# Editing a helical minibinder against PTS lactose/cellobiose transporter subunit IIA

The target is subunit IIA of a PTS lactose/cellobiose transporter, part of a bacterial system that couples sugar uptake to phosphorylation. The site is a mostly helical surface where hydrophobic side chains lie among acidic ones, with a short loop at one end.

Target sequence: MSFQIITEAGTAKSDAMEALYAAKDGNYDLAKEKMKSANETIGKASHAHFEVIQKEAQGEQLEFKVLFLHAEDQLLTTQTLILLVEELIAVHKKIDSK

Starting binder sequence: NRRRKLIRSVLKRVLKKMAKPMKRTKKLLNRVKKRLRPFKNNPNGPPKIKSLERAIILLKMFIIKQAAEPIVVIRILMSL

The two are predicted to dock like this:
Amino acid sequence: MSFQIITEAGTAKSDAMEALYAAKDGNYDLAKEKMKSANETIGKASHAHFEVIQKEAQGEQLEFKVLFLHAEDQLLTTQTLILLVEELIAVHKKIDSK
Amino acid sequence: NRRRKLIRSVLKRVLKKMAKPMKRTKKLLNRVKKRLRPFKNNPNGPPKIKSLERAIILLKMFIIKQAAEPIVVIRILMSL
């Protein structure tokens, strides 16, 4: 589960950065497509994260606690990045429409 | 000026969106706390009362991490 969260957060981060670069090139259709992918992938990571906590509550003791805390940090920082990239793309689009 | 107004608008929208994940985490915390409540006075509850307590600690720690993210966003945007 922790490796899944790390991998999905990394994929979502890559897609968000590709969206930002696509917007810089004026390709807002590609930016929208990449942001949709980033949001879907980070949603899977978020679901997996809560699932681990629910399993811990049910008695499936979490192995490799340090790895899980690392995965949480990757998830959280990537969620923040996606929100910022969304707004940066919106600003860039507004500037281009002038 | 128009640049400051734009940055403040971005900040407001991002901070508003960051509240939703924290609300979801607090909702999960409350559900786990409710599962623990009946077993404080009932020795025949599930054998893993400690596992519920551990999950509560994990959720509380995650909420603290979530609360720090707005500070990072503020510092980034106010430095522009």

All complexes described here are models, and the outcomes drawn from them are predictions rather than measurements.

The 80-residue binder starts with two helices against the site. On helix 1, V10, V14 and M18 cover the target stretch from T80 to E87, while R13 and K17 form salt bridges to its glutamates. Helix 2 runs from target A57 past L76 to L84. Each step edits the current lead, the best design so far, and is compared with it.

## Step 1: A55E and L59F

With A55E and L59F in helix 2, the variant scores far below the starting design. Binder A55 originally rests on target A57, and binder L59 on target I53. The variant has no reliable pose, so its contacts cannot be read. Crowding by the larger side chains is plausible, but neither edit can be singled out.

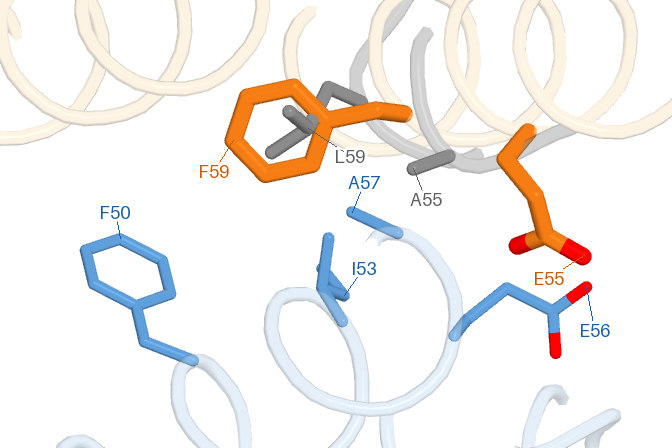
A55E and L59F, overlaid on the earlier design's pose, with old side chains in gray, new ones in orange and target F50, I53, E56 and A57 in blue. Dashes in these pictures mark polar contacts in a single prediction; the text goes by what most predictions agree on, which may be fewer bonds.

## Step 2: V14L and S51M

The pair V14L and S51M underperforms badly in silico. In helix 1, leucine meets the same target residues as valine: L83, L84 and E87. In helix 2, methionine reaches target G59 and Q61 but gives up serine's hydrogen bond to the backbone of target A57. That loss, or the extra bulk at either position, may unsettle the fit.

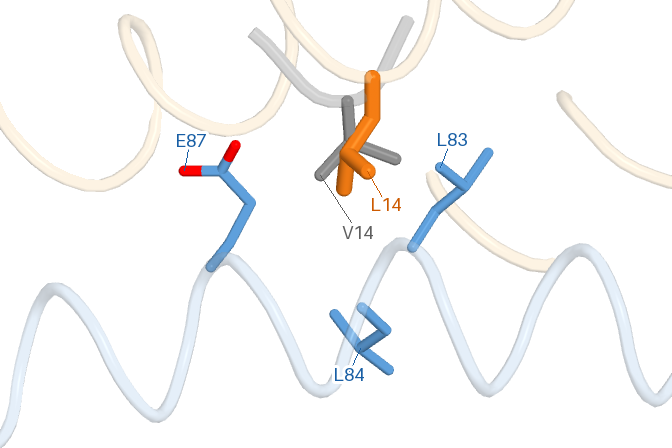
V14L beside target L83, L84 and E87.

## Step 3: E69D and I76S

Combining E69D and I76S in helix 2 is computed to be strongly unfavorable. Binder E69 lies against target L76 and hydrogen-bonds to T80. Aspartate, one carbon shorter, keeps the bond but loses the packing. Binder position 76 has no lasting target contact either way, though serine there could weaken the helix, so the blame may be shared.

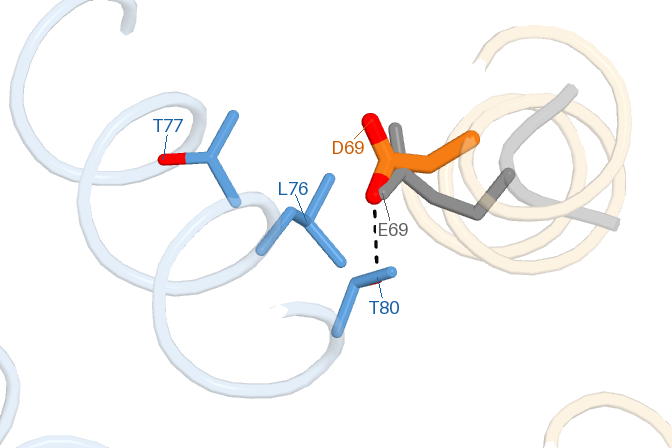
E69D with target L76, T77 and T80.

## Step 4: L59Q

L59Q makes the design much less likely to bind, by the model. Leucine on helix 2 sits against target I53, whereas glutamine only grazes H49 and I53. A polar amide probably suits this sheltered position poorly, since it would shed water without gaining a good partner.

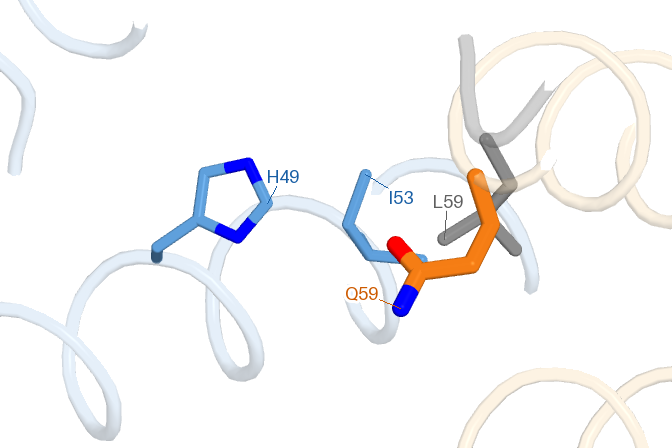
L59Q near target H49 and I53.

## Step 5: R35Y and E69P

Together, R35Y and E69P score below the current lead. In helix 1, tyrosine loses arginine's faint contact with target A57 and Q58. In helix 2, proline merely brushes target T80, without glutamate's hydrogen bond or its packing against L76. Proline also tends to distort helices, making it the likelier cause, though the pairing leaves this open.

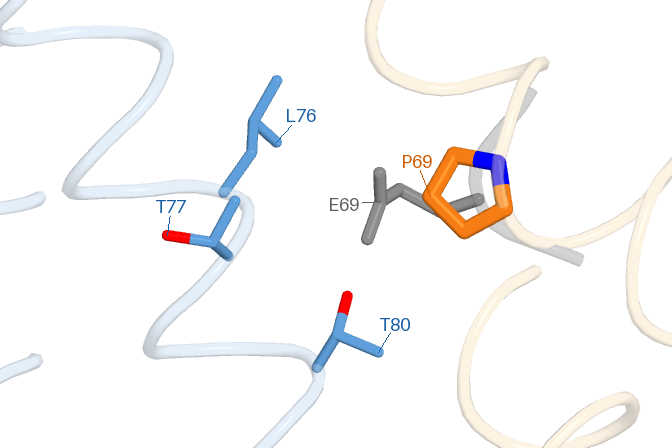
E69P facing target L76, T77 and T80.

## Step 6: R54M

R54M scores about level with the current lead and is not kept. Arginine on helix 2 contacts target Q61 and forms a salt bridge with E56. Methionine loses the charge pairing but still lies against target E56 and also meets target K65. The bridge appears dispensable when other packing is available.

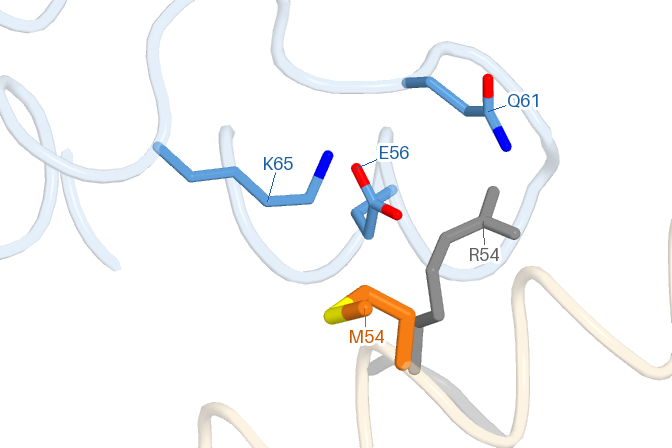
R54M among target E56, Q61 and K65.

## Step 7: R13Y

The helix 1 edit R13Y underperforms by a wide margin in silico. Arginine lies along target E87 and pairs with its charge, while tyrosine hardly reaches it. Binder K17 also loses its salt bridges to target E86 and E87. The cost may therefore come from a bulky ring disturbing the whole charged patch.

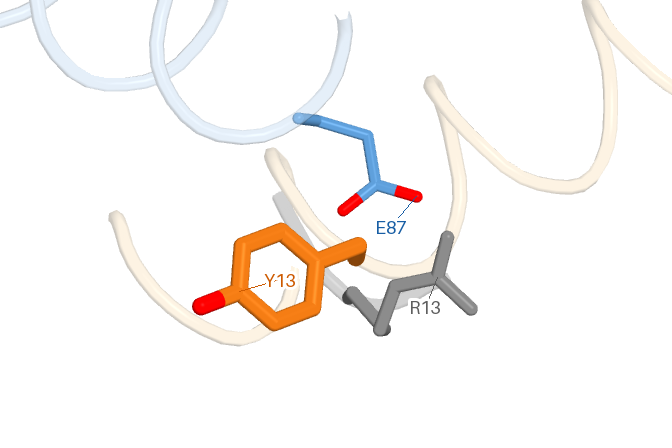
R13Y next to target E87.

## Step 8: E69W

E69W is computed to be highly unfavorable. Tryptophan keeps contact with target L76 and adds T77, but the hydrogen bond to T80 disappears, and binder M18 shifts from target T80 to L83. New packing elsewhere does not compensate, which suggests that this position needs a slimmer side chain with a polar tip.

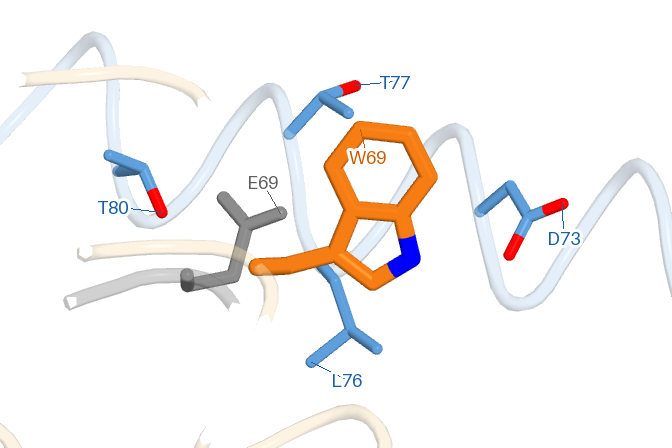
E69W with target D73, L76, T77 and T80.

## Step 9: L28F and L52M

Making L28F and L52M leaves the prediction essentially unchanged, and neither is retained. In helix 1, phenylalanine extends leucine's contact with target F50 to I53 and Q54. In helix 2, methionine touches target A57 more lightly than leucine does. Either both positions are tolerant or the effects cancel.

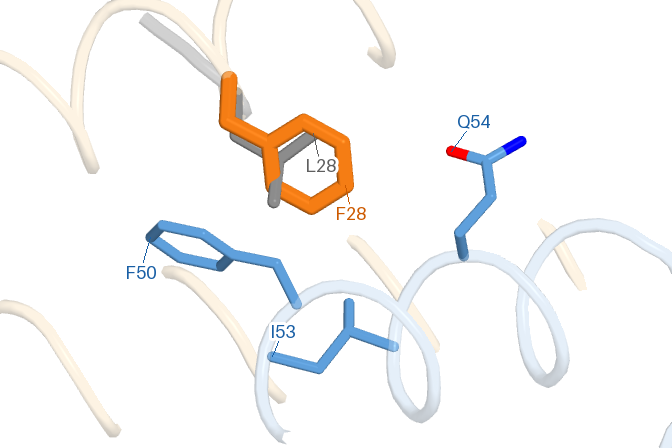
L28F beside target F50, I53 and Q54.

## Step 10: A55R

A55R scores far below the current lead. Alanine fits against target A57, but with arginine the model finds no dependable placement for the binder. Variants carrying either charge here have now fared alike, so the simplest inference is that this spot lacks room for a long, charged side chain.

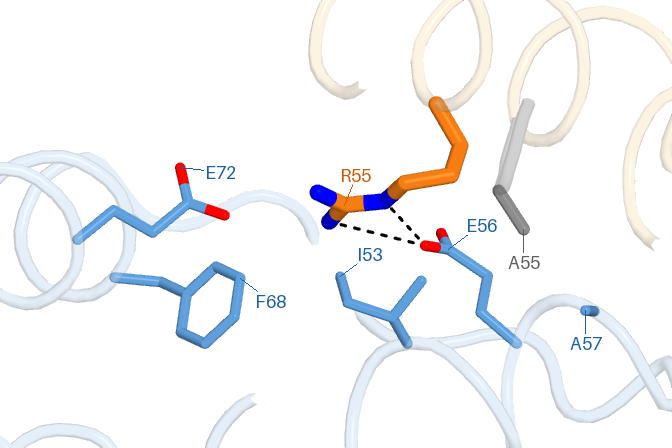
A55R with target I53, E56, A57, F68 and E72.

## Step 11: P21M

P21M outperforms the starting design in silico and becomes the current lead. Proline in helix 1 makes no persistent target contact, whereas methionine settles against target Q79. Binder M18 also gains target L83 and binder M61 gains target L69, although binder L77 leaves target L84. The benefit may combine new packing with a more regular helix, since methionine restores the backbone hydrogen-bond donor that proline lacks.

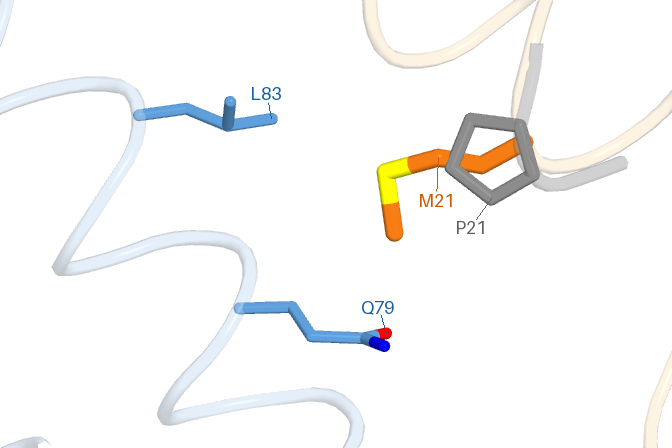
P21M near target Q79 and L83.

## Step 12: R31G and K48R

Added to P21M, R31G and K48R are computed to be roughly neutral and are set aside. Glycine removes a glancing helix 1 contact with target Q54, which now hydrogen-bonds to binder R35. In the binder's loop, lysine rests on target Q58, while arginine only skims A57 and Q58. These contacts seem easily exchanged.

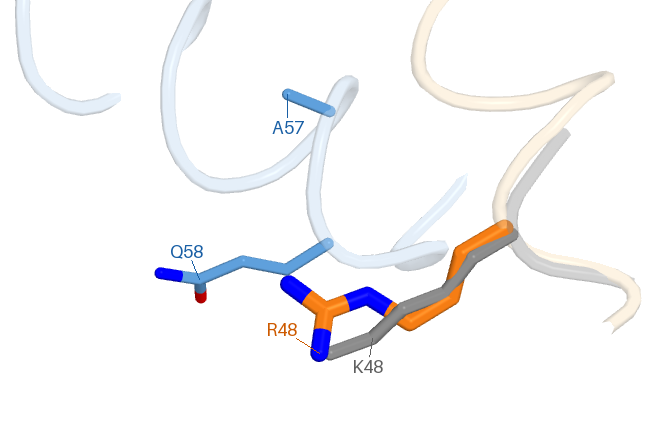
K48R alongside target A57 and Q58.

## Step 13: L28K and R35Q

With L28K and R35Q in helix 1, the design is about as likely to bind, by the model, so the current lead stands. Lysine preserves leucine's contact with target F50, presumably through its hydrocarbon stem. Glutamine, like the arginine it replaces, makes only marginal contact around target A57.

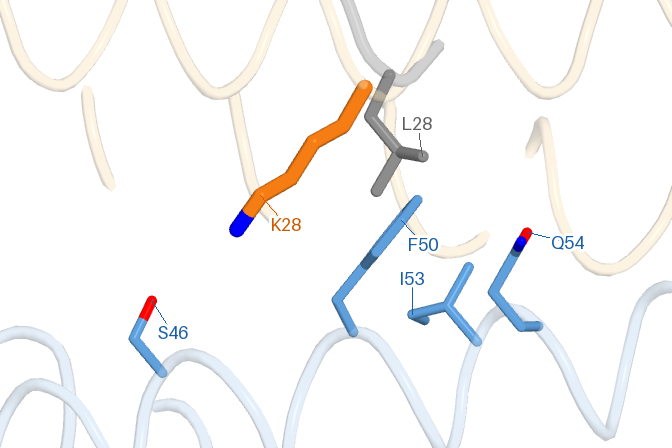
L28K with target S46, F50, I53 and Q54.

## Step 14: E69T

E69T scores below the current lead. Threonine touches target T80 but reproduces neither glutamate's hydrogen bond to it nor the packing against target L76. Binder Q66 and V73 also lose their contacts with target L76 and L84, respectively. The variants at binder position 69 together suggest that glutamate's length and its polar end both matter.

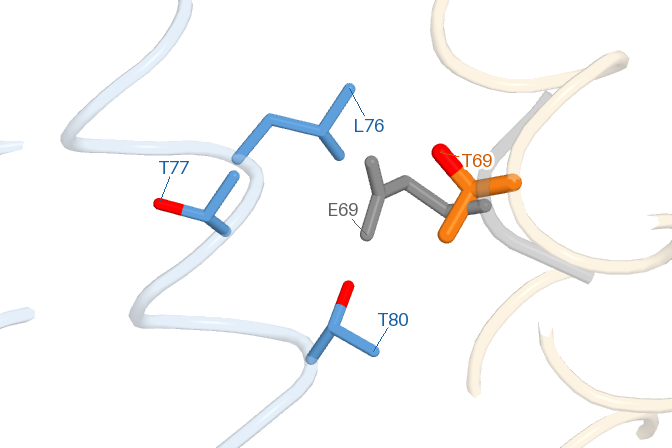
E69T beside target L76, T77 and T80.

## Step 15: L52R and L58R

The helix 2 edits L52R and L58R roughly match the current lead in silico and are not adopted. Binder R52 loosens the contact with target A57. Binder R58 trades leucine's packing against target I53 and E56 for a salt bridge to E56 and contact with target L62 and F68. Meanwhile, binder R54 loses its bridge to E56, so one arginine may simply stand in for another.

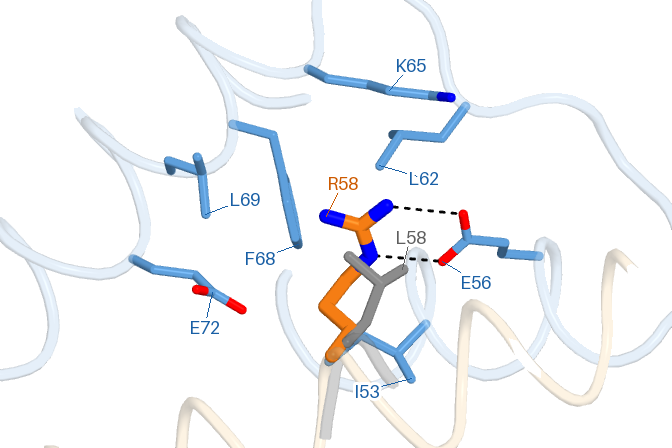
L58R among target I53, E56, L62, K65, F68, L69 and E72.

## Step 16: R24D

R24D is computed to make little difference, and the current lead stays. Neither side chain at this helix 1 position holds a stable contact with the target, which probably explains why even a charge reversal is tolerated.

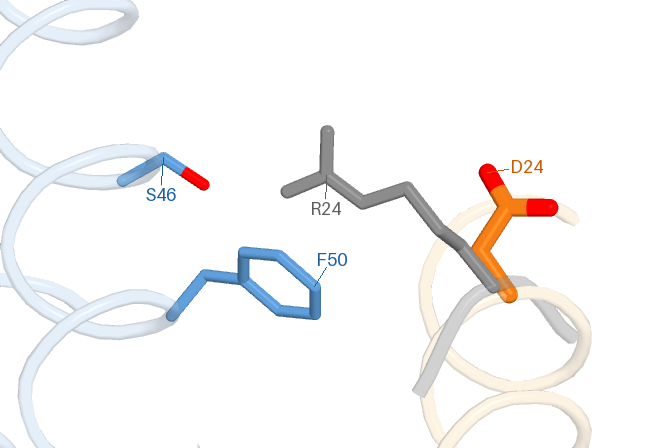
R24D with target S46 and F50.

## Step 17: K16R and V32L

The variant with K16R and V32L scores above the current lead and replaces it. Both edits lie in helix 1. Position 16 has no sustained target contact before or after, while leucine at 32 just reaches target I53 and A57, which valine does not. Binder L52, L59 and M61 actually lose packing, so the contacts do not explain the gain. Leucine's greater helix-forming tendency could contribute, but neither edit is tested alone.

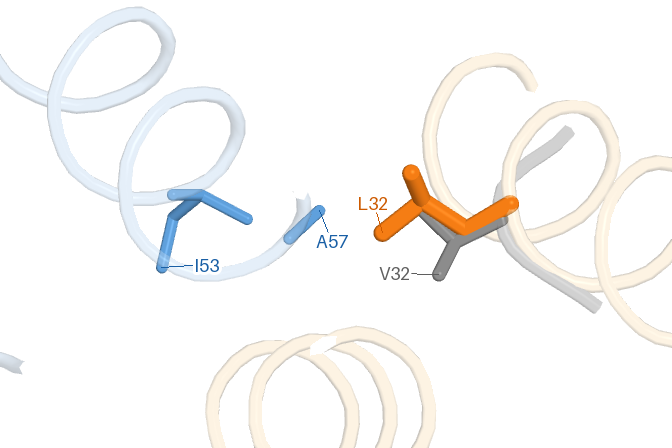
V32L near target I53 and A57.

## Step 18: R13H

R13H scores on a par with the current lead and is not carried forward. Histidine stays against target E87 without arginine's salt bridge, and binder V14 gains contact with target L84. In contrast to the tyrosine variant, binder K17 keeps its bridges. Preserving the surrounding patch thus seems more important than the charge at position 13.

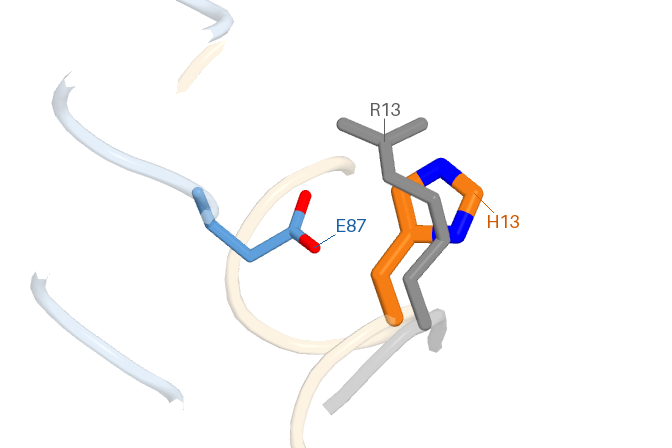
R13H beside target E87.

## Step 19: L28M

L28M performs much like the current lead in silico and is not kept. Methionine retains leucine's contact with target F50 and adds I53 and Q54, as phenylalanine does. Once again, wider contact from this helix 1 position brings no predicted advantage.

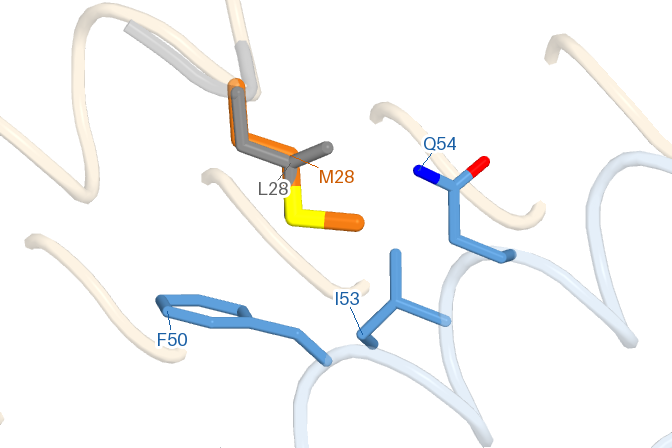
L28M facing target F50, I53 and Q54.

## The final design: K16R, P21M and V32L

The best design overall comes from step 17 and carries K16R, P21M and V32L. It scores above the starting design, and its interface is predicted with confidence.

Final binder sequence: NRRRKLIRSVLKRVLRKMAKMMKRTKKLLNRLKKRLRPFKNNPNGPPKIKSLERAIILLKMFIIKQAAEPIVVIRILMSL

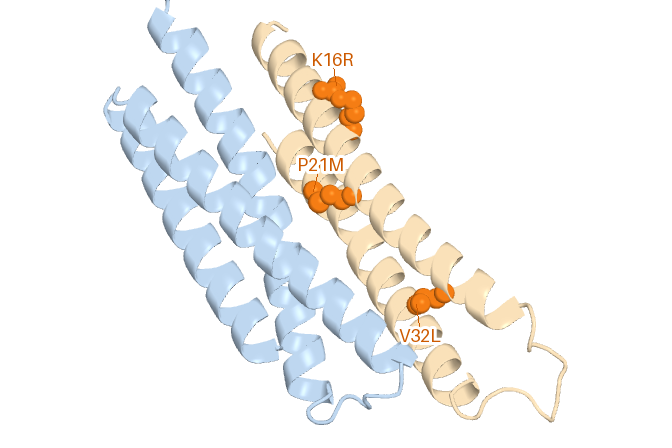
The final complex, with the target in pale blue, the binder in pale orange and side chains that differ from the start as orange spheres.

## What this target wants from a binder

Along binder helix 1, the predictions favor hydrophobic side chains at positions 6, 10, 14, 18 and 21, covering the target helix from Q79 to V91, with methionine preferred to proline at 21. Beside them, binder K17 pairs with target E86 and E87, and position 13 accepts arginine or histidine but fares poorly with tyrosine.

Along helix 2, they favor a small alanine at 55 against target A57, a nonpolar leucine at 59, and a glutamate at 69 that spans target L76 and hydrogen-bonds to T80. Binder S51 bonds to the target backbone, binder F62 sits among target H49, E72 and L76, and binder K65 pairs with target E72 and D73, although no step isolates their contributions.

Binder positions 24, 28 and 54 appear tolerant. The edits to avoid, by the model, are long charged residues at 55, a polar amide at 59, and replacements at 69 that sacrifice either the packing or the hydrogen bond.